Scientist: The target is a bacterial dTTP/UTP pyrophosphatase: MLLLASSSPRRSELLKMAGYDFNVVPADVNEGYLRGTPPIQIVELLAARKAEAVAKRYPQDIVLGADTIVVLKGRVLGKPKNEEEAKAMLKLLAGNVHQVYTGYCIINNKKYLRGHESTSVEFYPLKESEIDSYVASGEAMDKAGAYAIQGRGALFIKRIDGDYYNVMGLPIGKINRILAGIKSSGDGK

The starting minibinder is: DEESEEEKYERLLARLYLQAASLVTFGGMSKDEAIRKILSASKVGKDPKKYKAAYKLFSDLFNPN

Structure prediction before any mutation:
């Protein structure tokens, strides 16, 4: 059985879209990291921690964990705590290129398959009124970097270089290739 | 800009924490054993006040939010 170690509705949507049967088993783990940790190591550690926490409970299942961060010029932008913080994040992102990193970890039969995906996202310059209107919609508040690429935040995006679905929170094409490899090797269920 | 001594220490702690976390996640070691092993092998382990502070910091990061 495939288990998703994430409460993210977007990750569930992507797995469903790819035609997988799976269950959601939220991981209750500390998602903190120390200042100075390189971004790739943040997302790979946290993805593995989530997957391992679930795999300990379900050792016969295939477990997928993931973690996504937004990085601008070395600075990690988390989820905004309030509307003022969301506006500040969008002002920082406006007219700039940022990176979105998603780490993933797949645990099958005590074997770890892990890595990351990186996508560059460029925003248009934004007027303050555009930022205010977007934040007032409420879409920003549960998203790293205070925006959703699939939602109204699409209006801010000038271009991307990389995997669109990585920005949503899961590089589903890459994940599918890995899961297919497990089935072919006879280790999967 | 030049990295301050505080920023250098933060980077050291970040690296040591990742090593301890790897021992737990991939090596199957308990958190307390991993933290003790990593800190004792580092220059942080030579200063009792720094050891105690780093131990608490790392231990909290393994515990649920």
């Amino acid at each position: 059985m495939l288990l998703l170690a994430s409460s993210s509705p977007r990750r569930s949507e992507l797995l469903k879209m790819a035609g997988y049967d799976f269950n959601v088993v939220p991981a209750d783990v500390n998602e903190g990291y120390l200042r100075g940790t390189p971004p790739i190591q943040i997302v790979e550690l946290l993805a593995a921690r989530k997957a391992e926490a679930v795999a300990k409970r379900y050792p016969q299942d295939i477990v997928l964990g993931a973690d996504t961060i937004v990085v601008l010029k070395g600075r990690v932008l988390g989820k905004p705590k309030n509307e003022e913080e969301a506006k500040a994040m969008l002002k920082l992102l406006a007219g700039n290129v940022h990176q979105v990193y998603t780490g993933y970890c797949i645990i099958n039969n005590k074997k770890y398959l892990r890595g990351h995906e990186s996508t560059s996202v460029e925003f248009y310059p934004l007027k303050e009124s555009e930022i205010d209107s977007y934040v007032a919609s409420g879409e920003a508040m549960d998203k790293a970097g205070a925006y959703a690429i699939q939602g109204r935040g699409a209006l801010f995006i000038k271009r991307i270089d990389g995997d669109y679905y990585n920005v949503m929170g899961l590089p589903i094409g890459k994940i599918n290739r890995i899961l297919a490899g497990i089935k072919s090797s006879g280790d999967g269920k | 800009d030049e990295e301050s001594e505080e920023e250098k220490y933060e980077r050291l702690l970040a690296r040591l924490y990742l090593q301890a976390a790897s021992l737990v996640t991939f090596g199957g070691m308990s958190k307390d054993e991993a933290i003790r092993k990593i800190l004792s092998a580092s220059k942080v382990g030579k200063d009792p006040k720094k050891y105690k502070a780093a131990y608490k910091l790392f231990s909290d990061l393994f515990n649920p939010n």

All structures and binding outcomes here are computer predictions, not measurements.

What happens with the binder mutations E10D, P64Y and N65F? The original residues only graze the target: E10 at R35, P64 at D28 and N30, and N65 at V29, N30 and E31.

Colleague: Predicted binding is much weaker, so the starting design stays. The variant has no reliable placement on the target, and such light original contacts don't explain the loss.

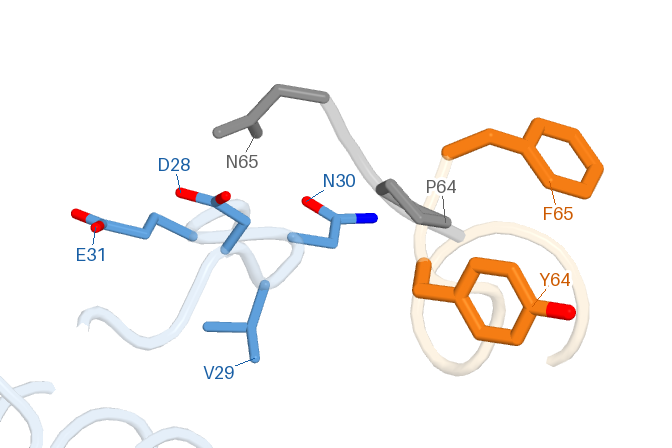
Binder mutations P64Y and N65F beside target D28, V29, N30 and E31, with old side chains gray, new ones orange and target residues blue. In every panel, a dashed line is a polar contact in that particular model; the discussion ignores those that don't recur across predictions.

Scientist: What about A14L, L61V and F62Y? Binder A14 rests on target T37. L61 packs against target G32 and L34, with a backbone hydrogen bond to R49, while F62 brushes N30 and R49.

Colleague: That variant ranks lower and is dropped. The binder sits differently, with L14 on target E44 and L45, and V61 on Y33 and L34. Y62 lies against target L45 and hydrogen-bonds to Q41 and, through its backbone, R49. These contacts apparently don't make up for the original arrangement.

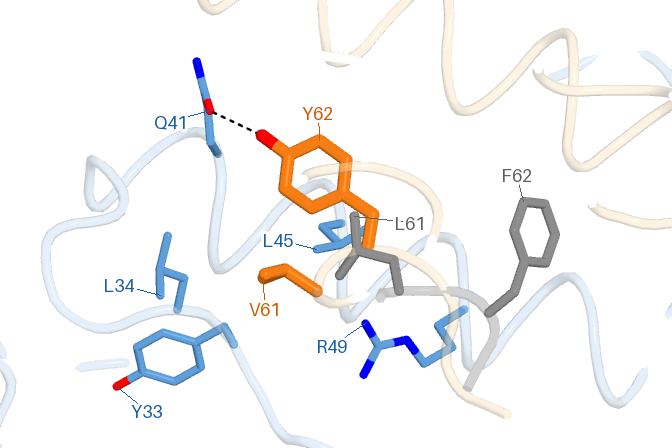
L61V and F62Y near target Y33, L34, Q41, L45 and R49, with the old binder overlaid on the new pose.

Scientist: How do L13V, L18S and D60H fare? Binder L13 grazes target L34, L18 sits against T37, Q41 and L45, and the backbone of D60 hydrogen-bonds to N30.

Colleague: They score far below the starting design, with no dependable pose. Swapping a well-packed leucine for a small, polar serine is a plausible cause, but L18S isn't tested separately.

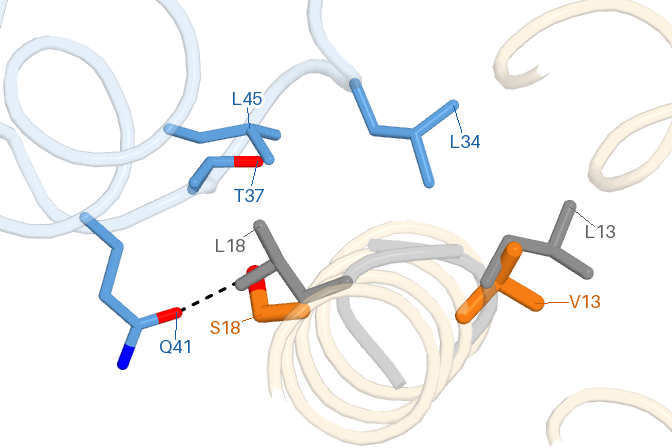
L18S and L13V with target L34, T37, Q41 and L45.

Scientist: And A14Y alone, replacing the first-helix alanine that touches target T37?

Colleague: It is predicted to be harmful, so alanine stays. The tyrosine reaches target T37, P38, Q41 and L45, but the binder shifts, as it does in the variant containing A14L. A small side chain probably lets this helix lie close to the target loop.

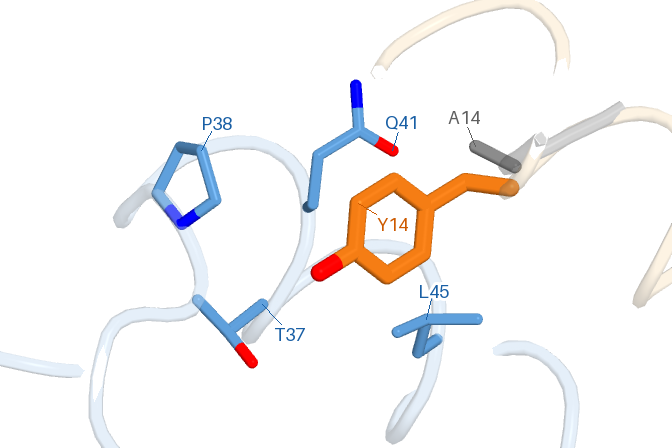
A14Y among target T37, P38, Q41 and L45, with the old binder superimposed on the new pose.

Scientist: Suppose the mutations are L13Y, A14Q and N63I. Binder L13 lightly touches target L34, A14 meets T37, and N63 makes a backbone hydrogen bond to N30.

Colleague: The variant ranks far lower than the start, and its position on the target is uncertain. Glutamine may crowd position 14, though either of the other mutations could contribute.

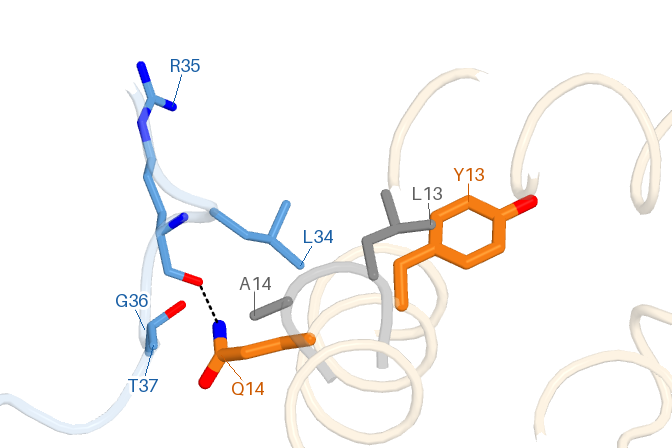
A14Q and L13Y alongside target L34, R35, G36 and T37.

Scientist: What do F26Y and L57A do? Binder F26, in the first helix, lies against target A48, Y112 and R114. L57, in the third, contacts target L34.

Colleague: Predicted binding is stronger, making this the best design so far. Y26 still packs against target Y112 and R114 and adds a hydrogen bond to R114, while A57 makes no lasting contact. Elsewhere, binder E10 settles against target R35 and T25 hydrogen-bonds to E52. The binder gives up the packing of A21 on target L45 and T25 on A48, plus L61's backbone bond to R49. Tyrosine may help by adding a polar group while keeping the ring, but the two mutations can't be separated.

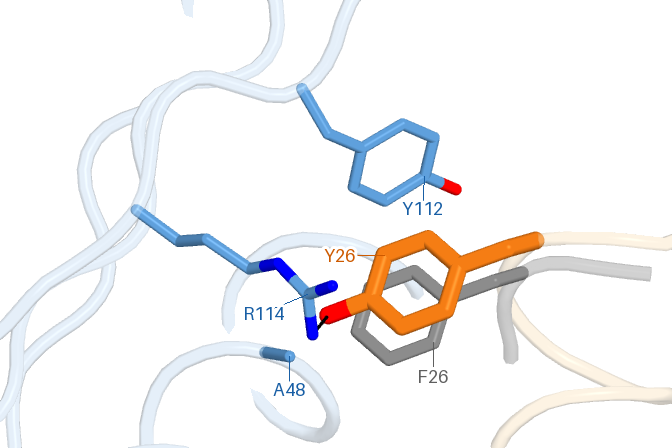
F26Y next to target A48, Y112 and R114.

Scientist: From there, what about A21F, Y26A and N65E? Binder A21 now just brushes target L45, Y26 has those contacts with Y112 and R114, and N65 rests on N30 and hydrogen-bonds to the backbone of V29.

Colleague: This scores above the best design so far, and all three mutations carry forward. F21 covers target L45, A48 and R114, A26 has no steady contact, and E65 grazes K56. Binder L61 regains its bond to target R49, and N63 hydrogen-bonds to E52 and the backbone of R49, while T25 loses its bond to E52. The ring at 21 may take over some of the packing from 26, though the rearranged tail could matter too.

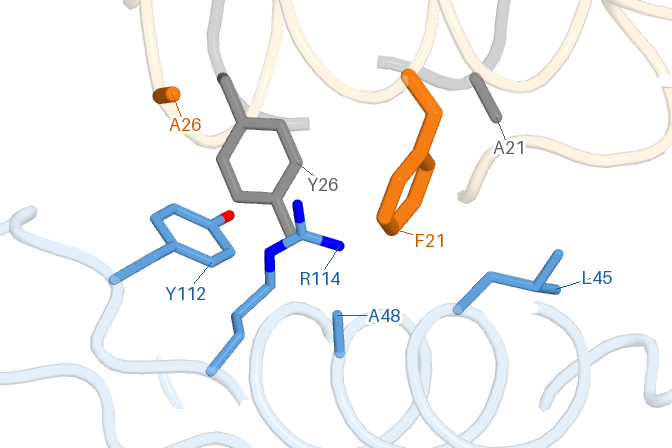
A21F and Y26A with target L45, A48, Y112 and R114.

Scientist: How about L61R alone? That third-helix leucine sits on target G32 and L34, its backbone bonded to R49.

Colleague: It is predicted to be very harmful and isn't kept. No convincing bound pose emerges. Leucine's compact, nonpolar side chain likely fits against this loop in a way that long, charged arginine cannot.

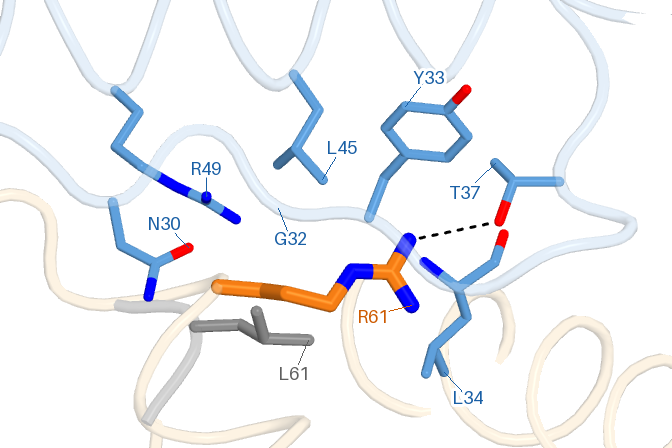
L61R amid target N30, G32, Y33, L34, T37, L45 and R49.

Scientist: And E7Q, at a first-helix position with no steady target contact?

Colleague: Predicted binding is about the same, and E7 is retained. Glutamine doesn't engage the target either, so this charge seems to matter little.

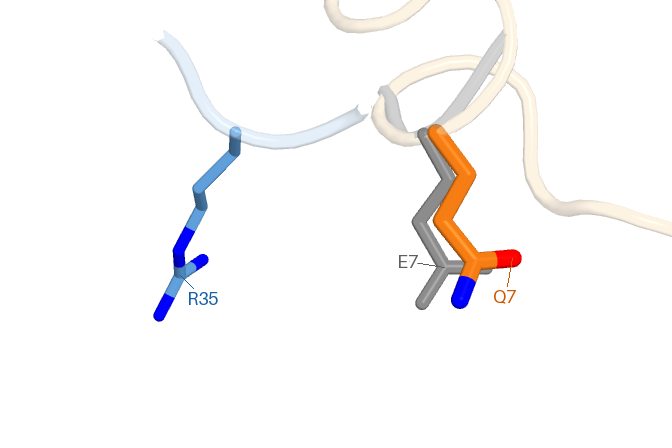
E7Q shown with target R35.

Scientist: What comes of E10D, T25D and L61R together? Binder E10 now packs against target R35 and forms a salt bridge with it, T25 rests on Y112, and L61 lies on G32 and L34.

Colleague: The variant scores far below the best design so far and can't be placed reliably. L61R causes a large drop by itself, so this says little about either aspartate.

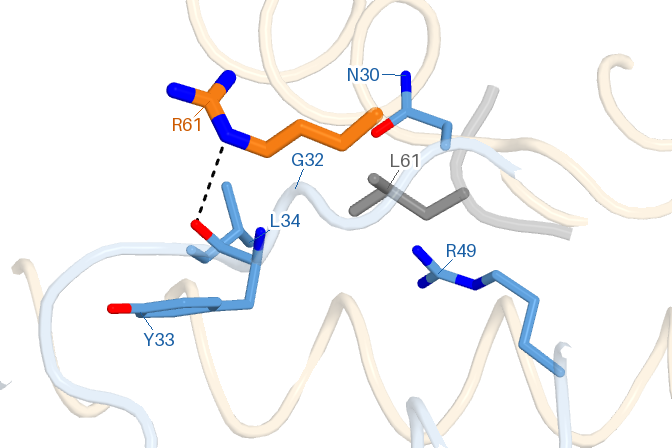
L61R near target N30, G32, Y33, L34 and R49.

Scientist: What about E10M and L13R? They replace the binder's salt-bridge partner for target R35 and a leucine that skims target L34.

Colleague: Predicted binding is far weaker, with no trustworthy pose, and neither is kept. Methionine can't form the salt bridge, and a new arginine nearby might repel target R35. Either could be responsible.

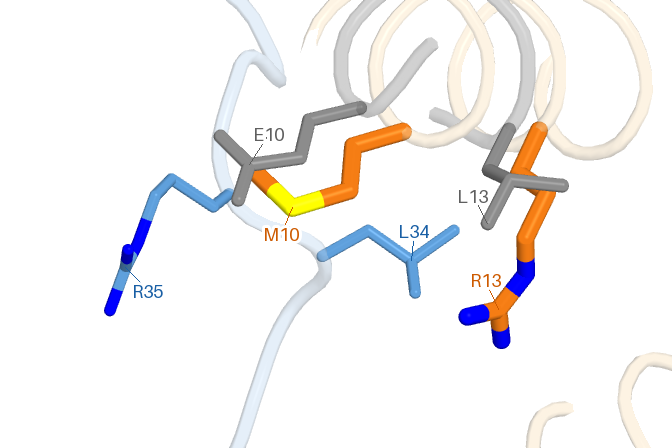
E10M and L13R beside target L34 and R35.

Scientist: How do F21E and E65N compare? Binder F21 covers target L45, A48 and R114, while E65 hardly reaches K56.

Colleague: The pair is predicted to be harmless but no improvement, so the best design so far stands. E21 forms a salt bridge with target R114, binder T25 gains a hydrogen bond to that arginine, and N65 only grazes K56. The polar contacts may offset the lost ring packing.

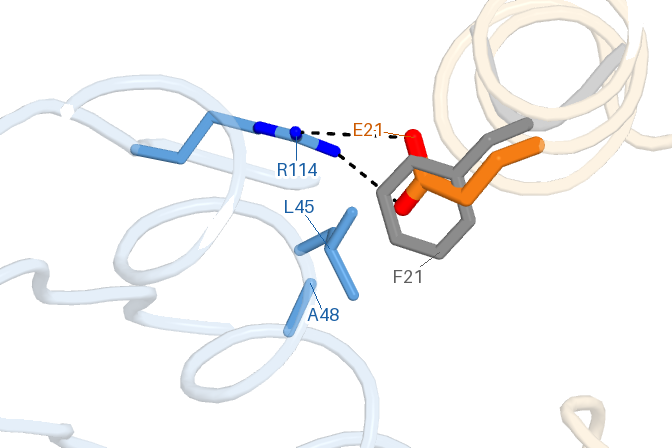
F21E facing target L45, A48 and R114.

Scientist: And A26Y, with F21 still in place? The binder's alanine makes no steady contact with the target.

Colleague: That ranks higher and becomes the best design so far. Y26 lies against target A48, Y112 and R114, while F21 stays on L45 and A48. As the only mutation, the tyrosine earns the credit, probably because its ring covers surface that alanine can't reach. This suggests the earlier variant with Y26A gained despite losing that ring.

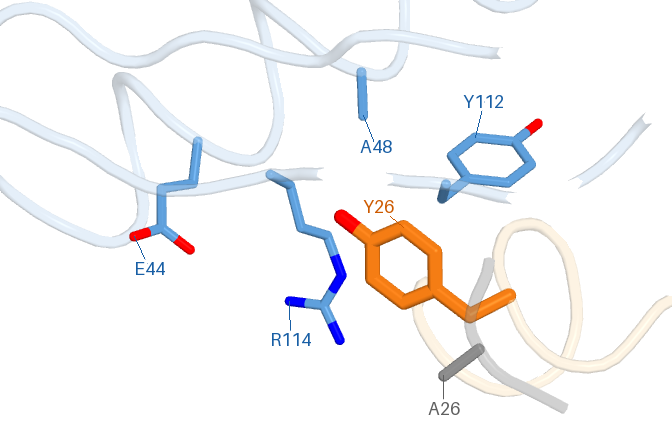
A26Y with target E44, A48, Y112 and R114.

Scientist: What happens with F21D, T25Y and N63D? Binder F21 sits on target L45 and A48, T25 touches Y112, and N63 hydrogen-bonds to E52 and the backbone of R49.

Colleague: Together they are predicted to be very harmful, and are dropped. D21 touches target L45 and forms a salt bridge with R114, and Y25 stays on Y112, but D63 merely brushes N30. Binder A14 and L18 lose their packing on target T37, as does Y26 on Y112. A bulky residue at 25 might dislodge the helix, and aspartate at 63 could be repelled by target E52.

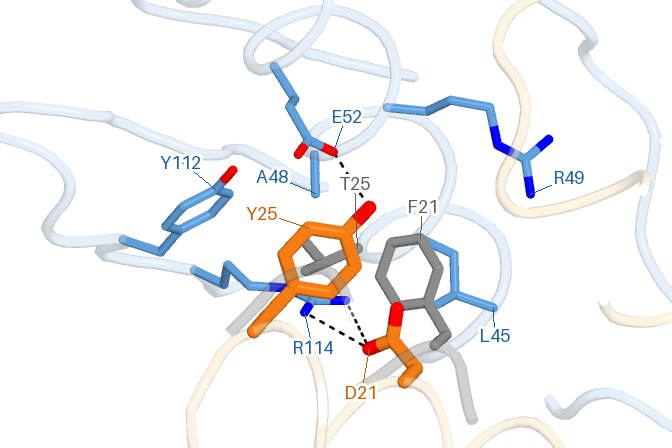
T25Y and F21D among target L45, A48, R49, E52, Y112 and R114.

Scientist: What if N63D comes with L61Q instead? Binder L61 rests on target G32 and L34, and N63 has those bonds to R49 and E52.

Colleague: This variant also ranks far below the best design so far. Q61 contacts target Y33 and L34 and keeps the backbone bond to R49. D63 again loses the asparagine's hydrogen bonds, and binder P64 loses its backbone bond to target K56. Aspartate lacks asparagine's side-chain hydrogen-bond donor, which fits both N63D variants, though glutamine at 61 may share the blame.

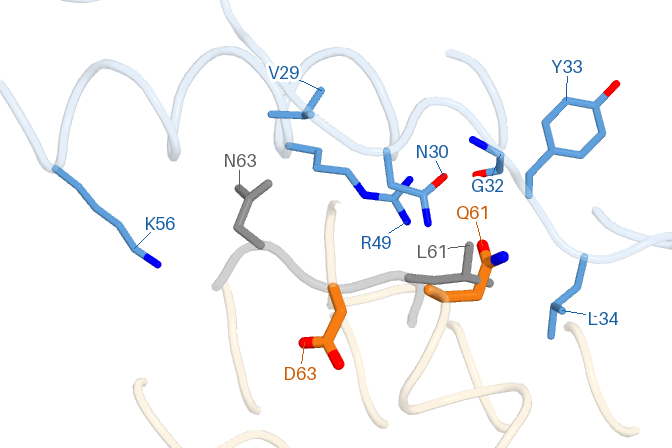
L61Q and N63D near target V29, N30, G32, Y33, L34, R49 and K56.

Scientist: How about E10Q and D60T? Binder E10 pairs with target R35, and D60 bonds to N30 through its backbone.

Colleague: Predicted binding is weaker, so neither carries forward. T60 preserves the backbone bond, whereas neutral Q10 only skims target R35. The missing salt bridge is the likelier cause, although it isn't isolated.

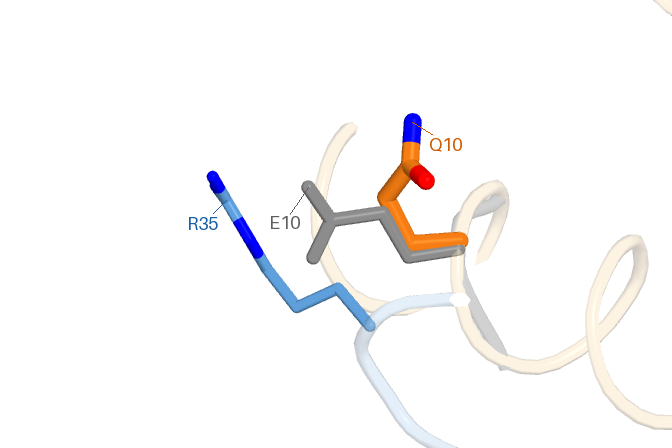
E10Q beside target R35.

Scientist: And L61K alone, replacing the binder leucine on target G32 and L34?

Colleague: It scores far below the best design so far, with no reliable pose. As with arginine, a positive charge probably suits neither the nonpolar surface of target L34 nor the neighboring R49.

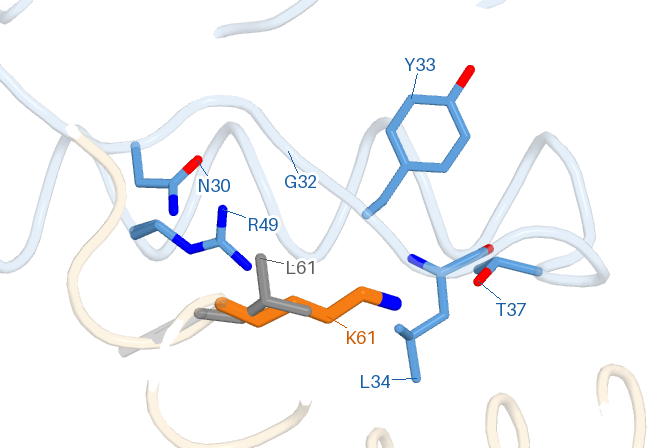
L61K with target N30, G32, Y33, L34, T37 and R49, the variant overlaid on the earlier design's pose.

Scientist: What about R11E, T25R and L61F? Binder R11 grazes target G36, T25 rests on Y112, and L61 sits against G32 and L34.

Colleague: Predicted binding is much weaker, and the variant is dropped. Its placement is too uncertain to give contacts. Phenylalanine is nonpolar, so shape may also matter at 61, but either charge change could explain the result.

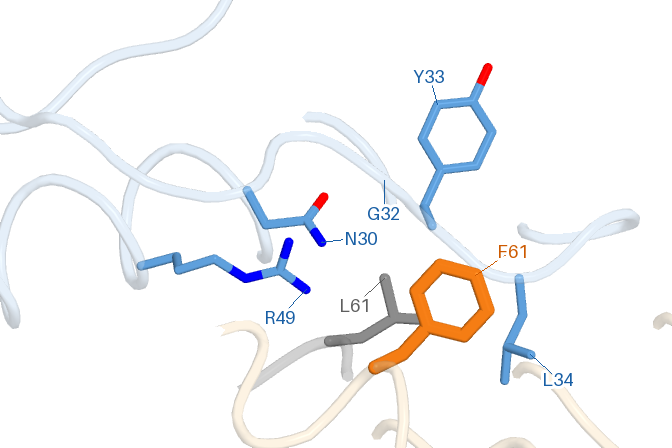
L61F alongside target N30, G32, Y33, L34 and R49.

Scientist: Which design is the best overall?

Colleague: The one carrying A21F, F26Y, L57A and N65E. It ranks far higher than the start and has a confidently predicted interface. Its sequence is: DEESEEEKYERLLARLYLQAFSLVTYGGMSKDEAIRKILSASKVGKDPKKYKAAYKAFSDLFNPE

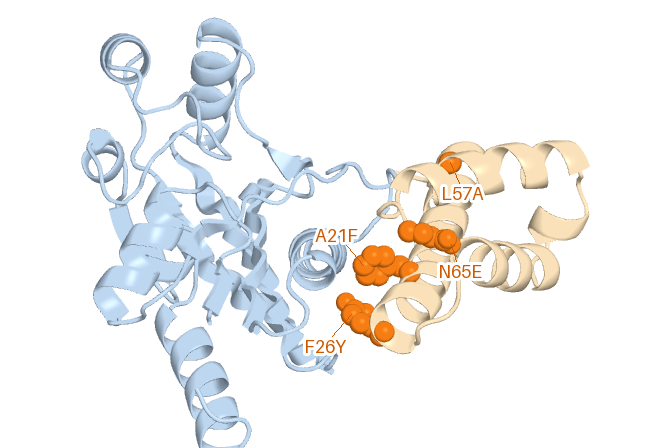
The whole final complex, with the target pale blue, the binder pale orange and side chains that differ from the start as orange spheres.

Scientist: So what does this target want from a binder?

Colleague: The predictions favor nonpolar packing on two patches, flanked by polar contacts. At the target loop, binder Y17, F58 and L61 gather around L34, while A14 and L18 rest on T37. Keep position 14 small and keep leucine at 61. On the target's L45, A48, Y112 and R114 patch, they favor aromatic rings at binder positions 21 and 26, beside T25. Tyrosine at 26 has the clearest support, while glutamate at 21 is tolerated in one paired variant.

Around that packing, the predictions favor binder E10 for target R35 and N63 for target E52 and R49, though both preferences rest on combined mutations. Binder Y17 also hydrogen-bonds to target R49, and the binder backbone at 60, 61 and 64 bonds to target N30, R49 and K56, respectively. Avoid positive charge at 61 and bulk at 14, and, more tentatively, serine at 18, aspartate at 63 and replacing E10 or T25.